Engineer: How does a small protein grip a surface that mixes an exposed strand edge, hydrophobic patches and arginines? The target is a bacterial ferrous iron transporter FeoA-like domain-containing protein.

Target sequence: MTSLDRVEENGRARVVDIQGGWGIRGRLGQMGIHPGDLLTVRRCGALRGPILIEVHGFQVALGRGIARRILVEGVK

Starting 73-residue minibinder: MTEEDRALDRLLDELAENSVGPSGIPYYLVFGPEDREIARRFSRHIRQRLRRTKDPKARRLYRSLLAMLEAQQ

Here is the predicted structure of the unmutated complex.
């Protein structure tokens, strides 16, 4: 288990938990990001830059502060 | 051009390829309070990119991203 900001480009990961209050969970939930959901990291290049993920057929650019709160596990 | 700038360009190219083309794949941004510096750098980079971009659809994407970033700050 790791945080989403540590997943490599093109890595697939399943959400295990989201750390934070109801506000952050609500925002991510509106985009279909809940425990159990599958994410693909499309672009993560720069050290402190945003992370582009794909989820449910759409794209989300996340700040690394947000990504750090999304705990995931790798998918084979 | 820095490696950070190249990484941001690759991210913007990916967004444009998927969102501006026939597929019209939706895109969203989620930046939190800890992401203020990242958001500022991203906004600055998008503005620089916008100056060099003539394609109306790509320009609309970039303006939309800037508006989203501003609303979250």
């Amino acid at each position: 288990m790791t945080s989403l900001d540590r997943v490599e480009e093109n890595g697939r990961a399943r959400v295990v938990d989201i750390q934070g209050g109801w506000g952050i969970r609500g925002r991510l939930g509106q985009m279909g990001i809940h425990p159990g959901d599958l994410l693909t990291v499309r672009r993560c290049g720069a050290l402190r830059g945003p992370i582009l993920i794909e989820v449910h057929g759409f794209q989300v650019a996340l700040g690394r502060g947000i990504a750090r709160r999304i705990l995931v596990e790798g998918v084979k | 051009m820095t490696e950070e700038d190249r990484a941001l360009d690759r991210l913007l190219d990916e967004l444009a390829e998927n969102s501006v083309g026939p597929s019209g794949i939706p895109y969203y941004l989620v930046f939190g309070p800890e992401d203020r510096e990242i958001a500022r750098r991203f906004s600055r980079h998008i503005r620089q990119r916008l100056r060099r971009t003539k394609d109306p659809k790509a320009r609309r994407l970039y303006r939309s991203l800037l508006a989203m970033l501003e609303a979250q700050q």

Analyst: All structures and outcomes here are computed, not measured. Each candidate is compared with the parent sequence, the best design so far. Substitutions are always in the binder, and their contact partners belong to the target.

Engineer: Take R to W at position 10 and D to T at 35. R10 grazes R43 and G45; D35 touches G63 and hydrogen-bonds to the R64 and G65 backbone. Is binding better?

Analyst: No, it is predicted to be far worse, with no reliable placement. Losing aspartate's backbone bonds may matter, but tryptophan could share the blame.

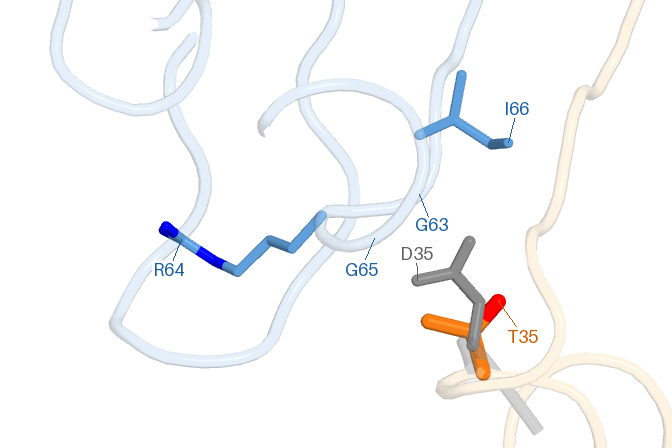
D to T at 35 beside target G63, R64, G65 and I66, with old side chain gray, new orange and target blue. Each close-up shows one of several predicted models, with close polar atoms joined by dashes; a bond that most other predictions lack is treated as absent in the text.

Engineer: I only want improvements. Does P to Q at 26 with F to L at 31 qualify? Both are loop residues: P26 meets F58 and pairs backbones with Q59, while F31 contacts P50, L62 and G63.

Analyst: It doesn't; predicted binding falls sharply. No dependable complex emerges, perhaps because both rings help position the binder's intervening strand.

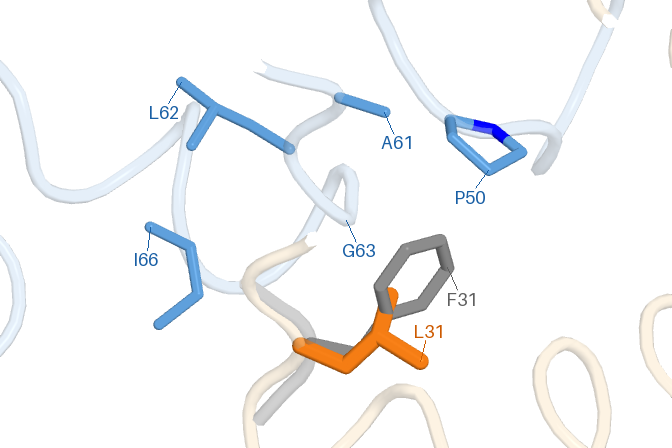
F to L at 31 beside target P50, L62 and G63.

Engineer: Is F to L at 31 favorable alongside L to M at 15, where the first helix meets L52 and Q59?

Analyst: No, it is modelled as strongly unfavorable. M15 only brushes A61, and L31 trades phenylalanine's contacts for a backbone hydrogen bond to R27. Hydrophobic fit probably suffers at both sites.

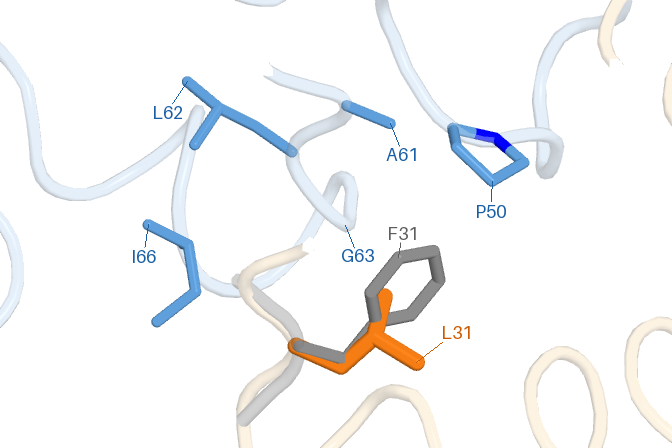
F to L at 31 near target P50, A61, L62, G63 and I66.

Engineer: How do R to L at 10 and E to D at 14 change affinity? R10 is peripheral, while E14 forms salt bridges with R42 and R43 and touches L52.

Analyst: They are expected to lower it. L10 rests against R43, and D14 bridges only R43. The shorter acid probably cannot span both arginines.

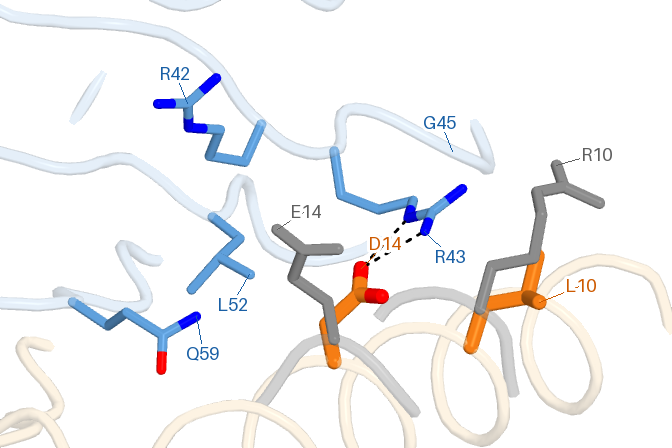
E to D at 14 and R to L at 10 near target R42, R43 and L52.

Engineer: Judge L to T at 11, which lies against R43, P50 and L52, with E to Q at salt-bridging position 14. Does binding drop?

Analyst: Yes, steeply in the prediction. T11 scarcely reaches P50, and Q14 retains only L52. Losing hydrophobic surface and negative charge together is the likely cost.

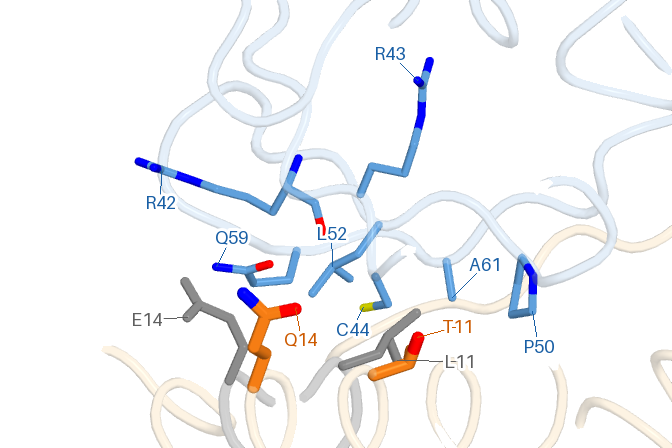
E to Q at 14 and L to T at 11 near target R42, R43, P50 and L52.

Engineer: Is binding better after R to Q at peripheral position 10 and L to Y at 15, which contacts L52 and Q59?

Analyst: No, it is computed to be worse. Q10 has no lasting contact, Y15 skims L52 and A61, and binder E14 loses R42. Tyrosine may be too bulky here.

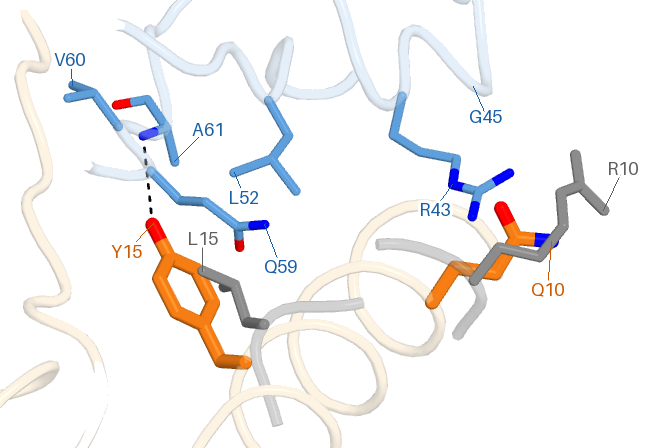
L to Y at 15 and R to Q at 10 near target R43, L52 and Q59.

Engineer: Does A to R at 7 with Y to L at 27 qualify as an improvement? Helical A7 sits against G45 and A46; strand residue Y27 grazes Q59.

Analyst: It doesn't; predicted binding goes down. R7 adds a salt bridge to E9 and a hydrogen bond to the C44 backbone. L27 engages Q59 as binder L15 loses it. These contacts don't readily explain the decline.

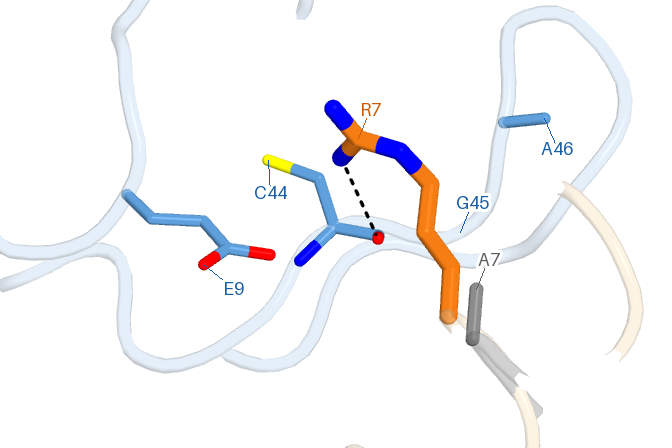
A to R at 7 beside target E9, C44, G45 and A46.

Engineer: Is L to F at 11 with F to N at 31 favorable? Both original residues lean on P50.

Analyst: No, the prediction is strongly unfavorable, with no trustworthy binding arrangement. Crowding at 11 and polarity at 31 could each disturb that hydrophobic cluster.

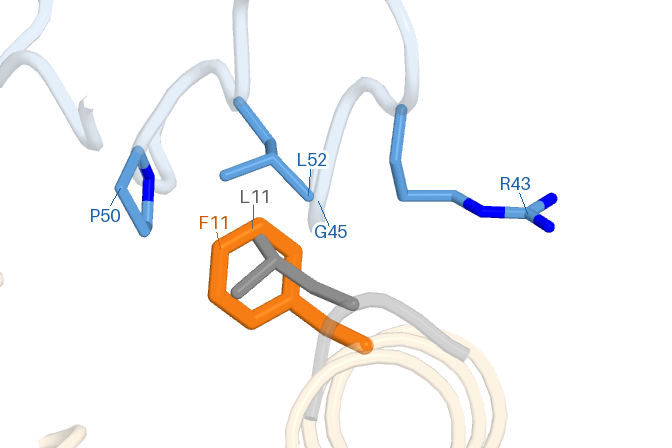
L to F at 11 beside target R43, G45, P50 and L52.

Engineer: How do Y to F at 28 and I to T at 38 change affinity? Y28 touches M31 and F58 and pairs backbones with Q59 and A61. I38, on the second helix, covers R48, G49 and P50.

Analyst: They are expected to raise it, so this candidate becomes the parent sequence. F28 preserves those contacts, while T38 touches G49 and hydrogen-bonds to the R48 backbone. Removing a hydroxyl near hydrophobic residues or adding one near backbone could help; neither is isolated.

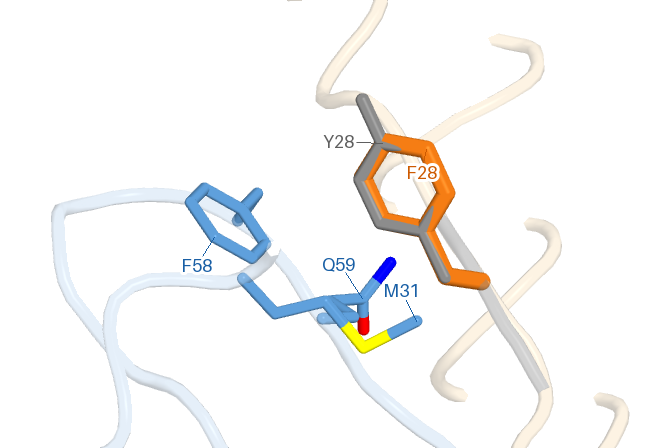
Y to F at 28 beside target M31, F58 and Q59.

Engineer: Judge L to Q at 8, which touches P50, with F to W at 28, against M31 and F58. Does binding drop?

Analyst: No, predicted binding holds about steady, and the parent sequence stays. Q8 hardly reaches P50; W28 loses F58 but keeps M31 and the backbone pairing, which may be enough.

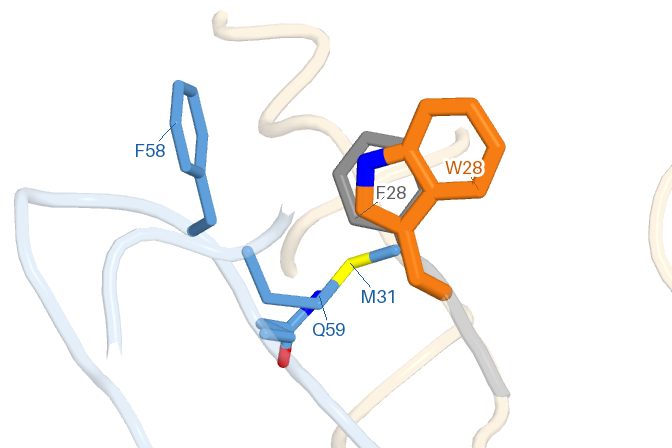
F to W at 28 beside target M31, F58 and Q59.

Engineer: Is binding better after L to P at 29 and V to M at 30? On the strand, L29 touches A61; V30 contacts M31, L62 and I66 and pairs backbones with A61 and G63.

Analyst: No, it is modelled as worse. M30 adds R27 and L28, but P29 only grazes A61. Proline may strain the strand, or methionine may crowd its neighbors.

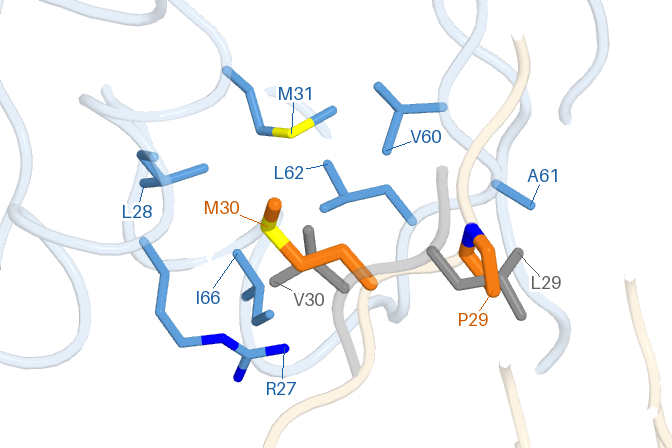
V to M at 30 and L to P at 29 near target M31, A61, L62 and I66.

Engineer: Does N to L at 18 with F to H at 31 earn a place? N18 hydrogen-bonds to Q59. F31 contacts P50, L62 and G63, and its backbone now bonds to R27.

Analyst: It doesn't; computed binding plunges, leaving no reliable placement. Leucine's side chain cannot hydrogen-bond and histidine is more polar than phenylalanine, so either could contribute.

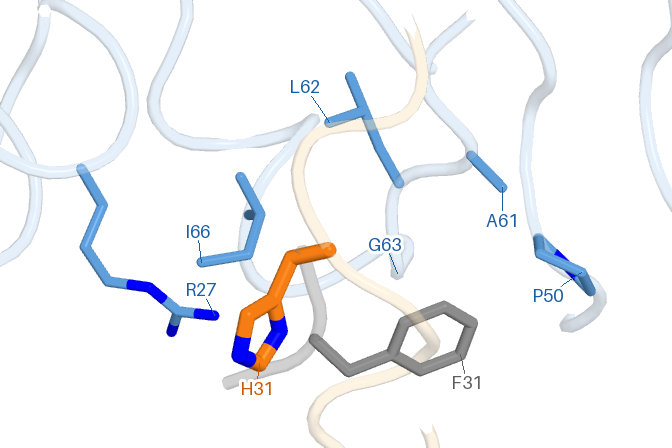
F to H at 31, overlaid on the parent's pose, near target R27, P50, L62 and G63.

Engineer: Is F to Y at 31, against P50, favorable with D to L at 35, which bonds to the R64 and G65 backbone?

Analyst: No, it is predicted to be highly unfavorable, and the complex is uncertain. Leucine cannot replace aspartate's hydrogen bonds, and tyrosine's hydroxyl may fit poorly.

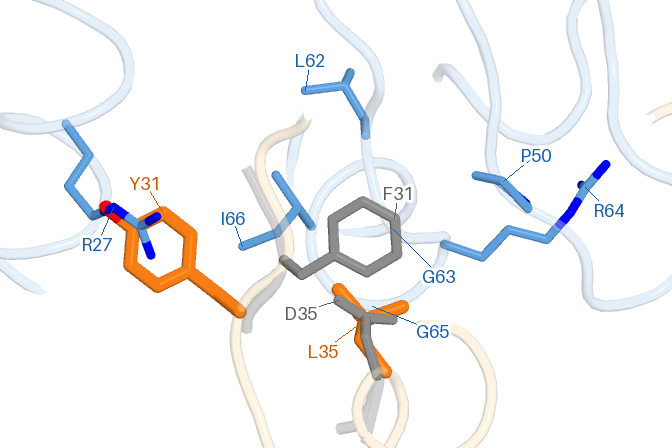
F to Y at 31 and D to L at 35, overlaid on the parent's pose, near target P50, G63, R64 and G65.

Engineer: How does affinity change when F to H at 31 accompanies S to N at 19, a hydrogen-bond partner of Q59?

Analyst: It is expected to fall greatly, with no convincing docked structure. Histidine is again suspect, though the larger asparagine could also interfere.

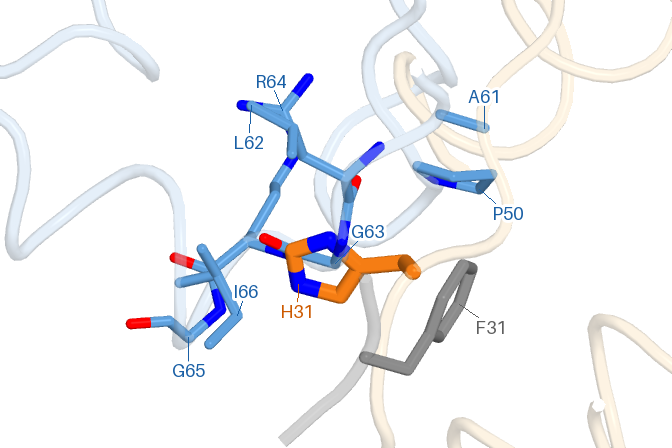
F to H at 31, overlaid on the parent's pose, near target P50, L62, G63 and I66.

Engineer: Judge R to Y at 10, now salt-bridged to E9, with P to L at 26, against F58 and Q59. Does binding drop?

Analyst: Yes, predicted binding drops heavily. No reliable contacts are available to explain it, although proline's rigidity may prepare the loop for backbone pairing.

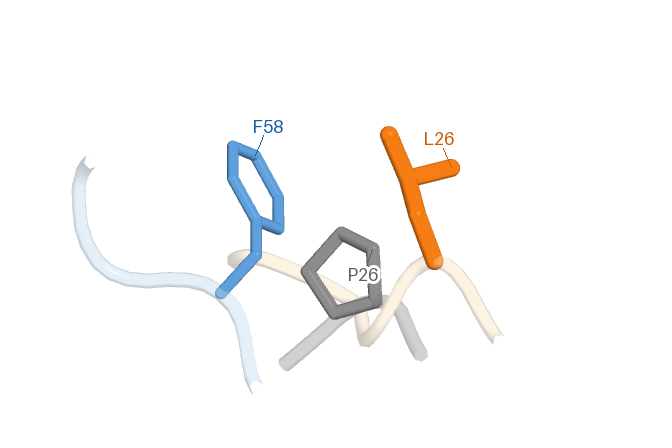
P to L at 26 beside target F58.

Engineer: Is binding better after I to T at 25 and L to Q at 29? Loop residue I25 touches F58 and Q59, and L29 touches A61.

Analyst: No, it is computed to be much worse. T25 keeps only F58, Q29 brushes M31 and A61, and binder N18 loses its Q59 hydrogen bond. Polar side chains probably shelter the paired strands less well.

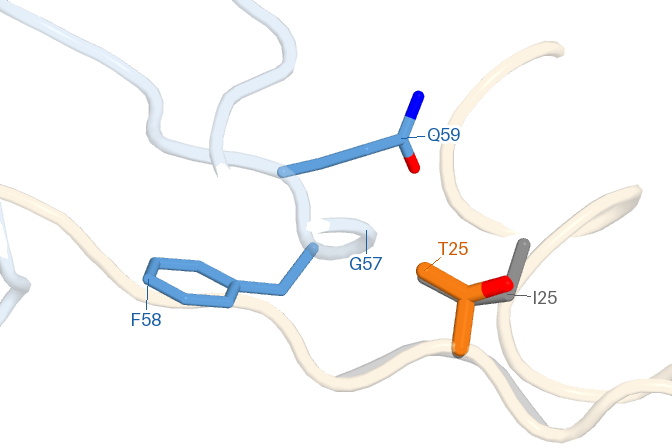
I to T at 25 beside target G57, F58 and Q59.

Engineer: Does I to A at 25, against F58 and Q59, qualify together with F to N at 31, against P50, L62 and G63?

Analyst: It doesn't; modelled binding falls sharply. A25 makes no sustained contact, N31 shifts to I66, and binder P26 loses F58 and its Q59 pairing. Removing both hydrophobic anchors seems to let the strand slip.

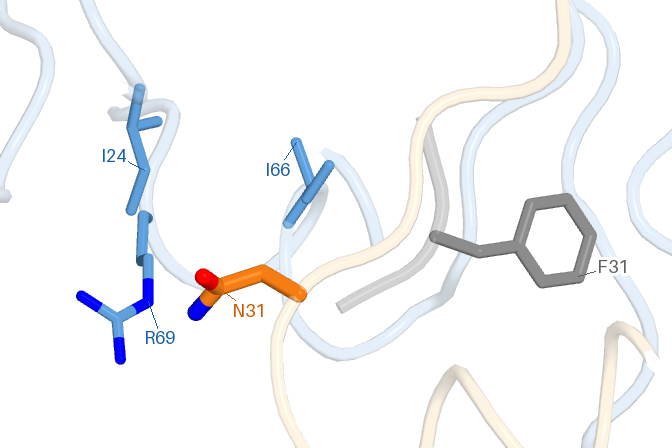
F to N at 31, with the old binder overlaid on the new pose, near target I24, I66 and R69.

Engineer: Is A to D at 7 with L to I at 15 favorable? A7 touches G45 and A46; L15 touches L52 and Q59.

Analyst: Yes, it is predicted to be favorable and becomes the parent sequence. D7 keeps G45 and hydrogen-bonds to the A46 backbone, I15 keeps L52, and binder T38 gains P50. Aspartate may suit this arginine-rich region while isoleucine preserves hydrophobic contact, but their effects aren't separated.

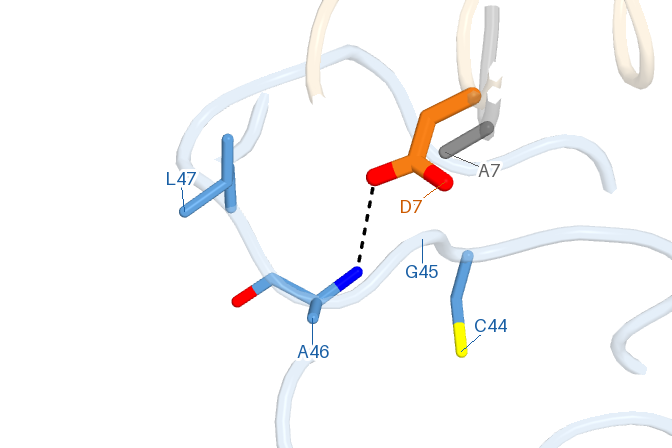
A to D at 7 beside target C44, G45, A46 and L47.

Engineer: Which candidate is best overall?

Analyst: That one, with a confidently modelled interface and better predicted binding than the start. It carries A to D at 7, L to I at 15, Y to F at 28 and I to T at 38.

Final sequence: MTEEDRDLDRLLDEIAENSVGPSGIPYFLVFGPEDRETARRFSRHIRQRLRRTKDPKARRLYRSLLAMLEAQQ

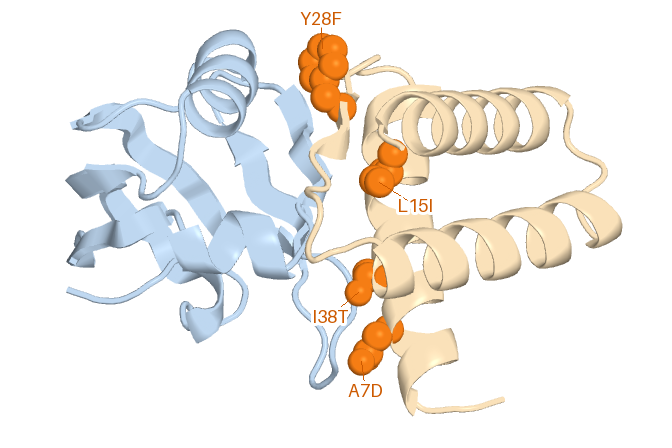
The final complex, with target pale blue, binder pale orange and side chains differing from the start as orange spheres.

Engineer: What does this target want from a binder?

Analyst: The predictions favor backbone pairing with target Q59, A61 and G63, supported by hydrophobic binder residues I25, P26, F28, L29, V30 and F31. They favor aliphatic side chains at binder 11 and 15 over target L52, and glutamate at 14 reaching target R42 and R43. Binder D7, D35 and T38 supply short polar groups for target loop backbones, while N18 and S19 bond to target Q59.

They disfavor shortening or neutralizing binder E14, placing aromatics at 11 or 15, making 25 and 29 polar, and replacing P26 or D35. Every candidate lacking F31 fares far worse. Because all substitutions come in pairs, each single-position preference remains an inference.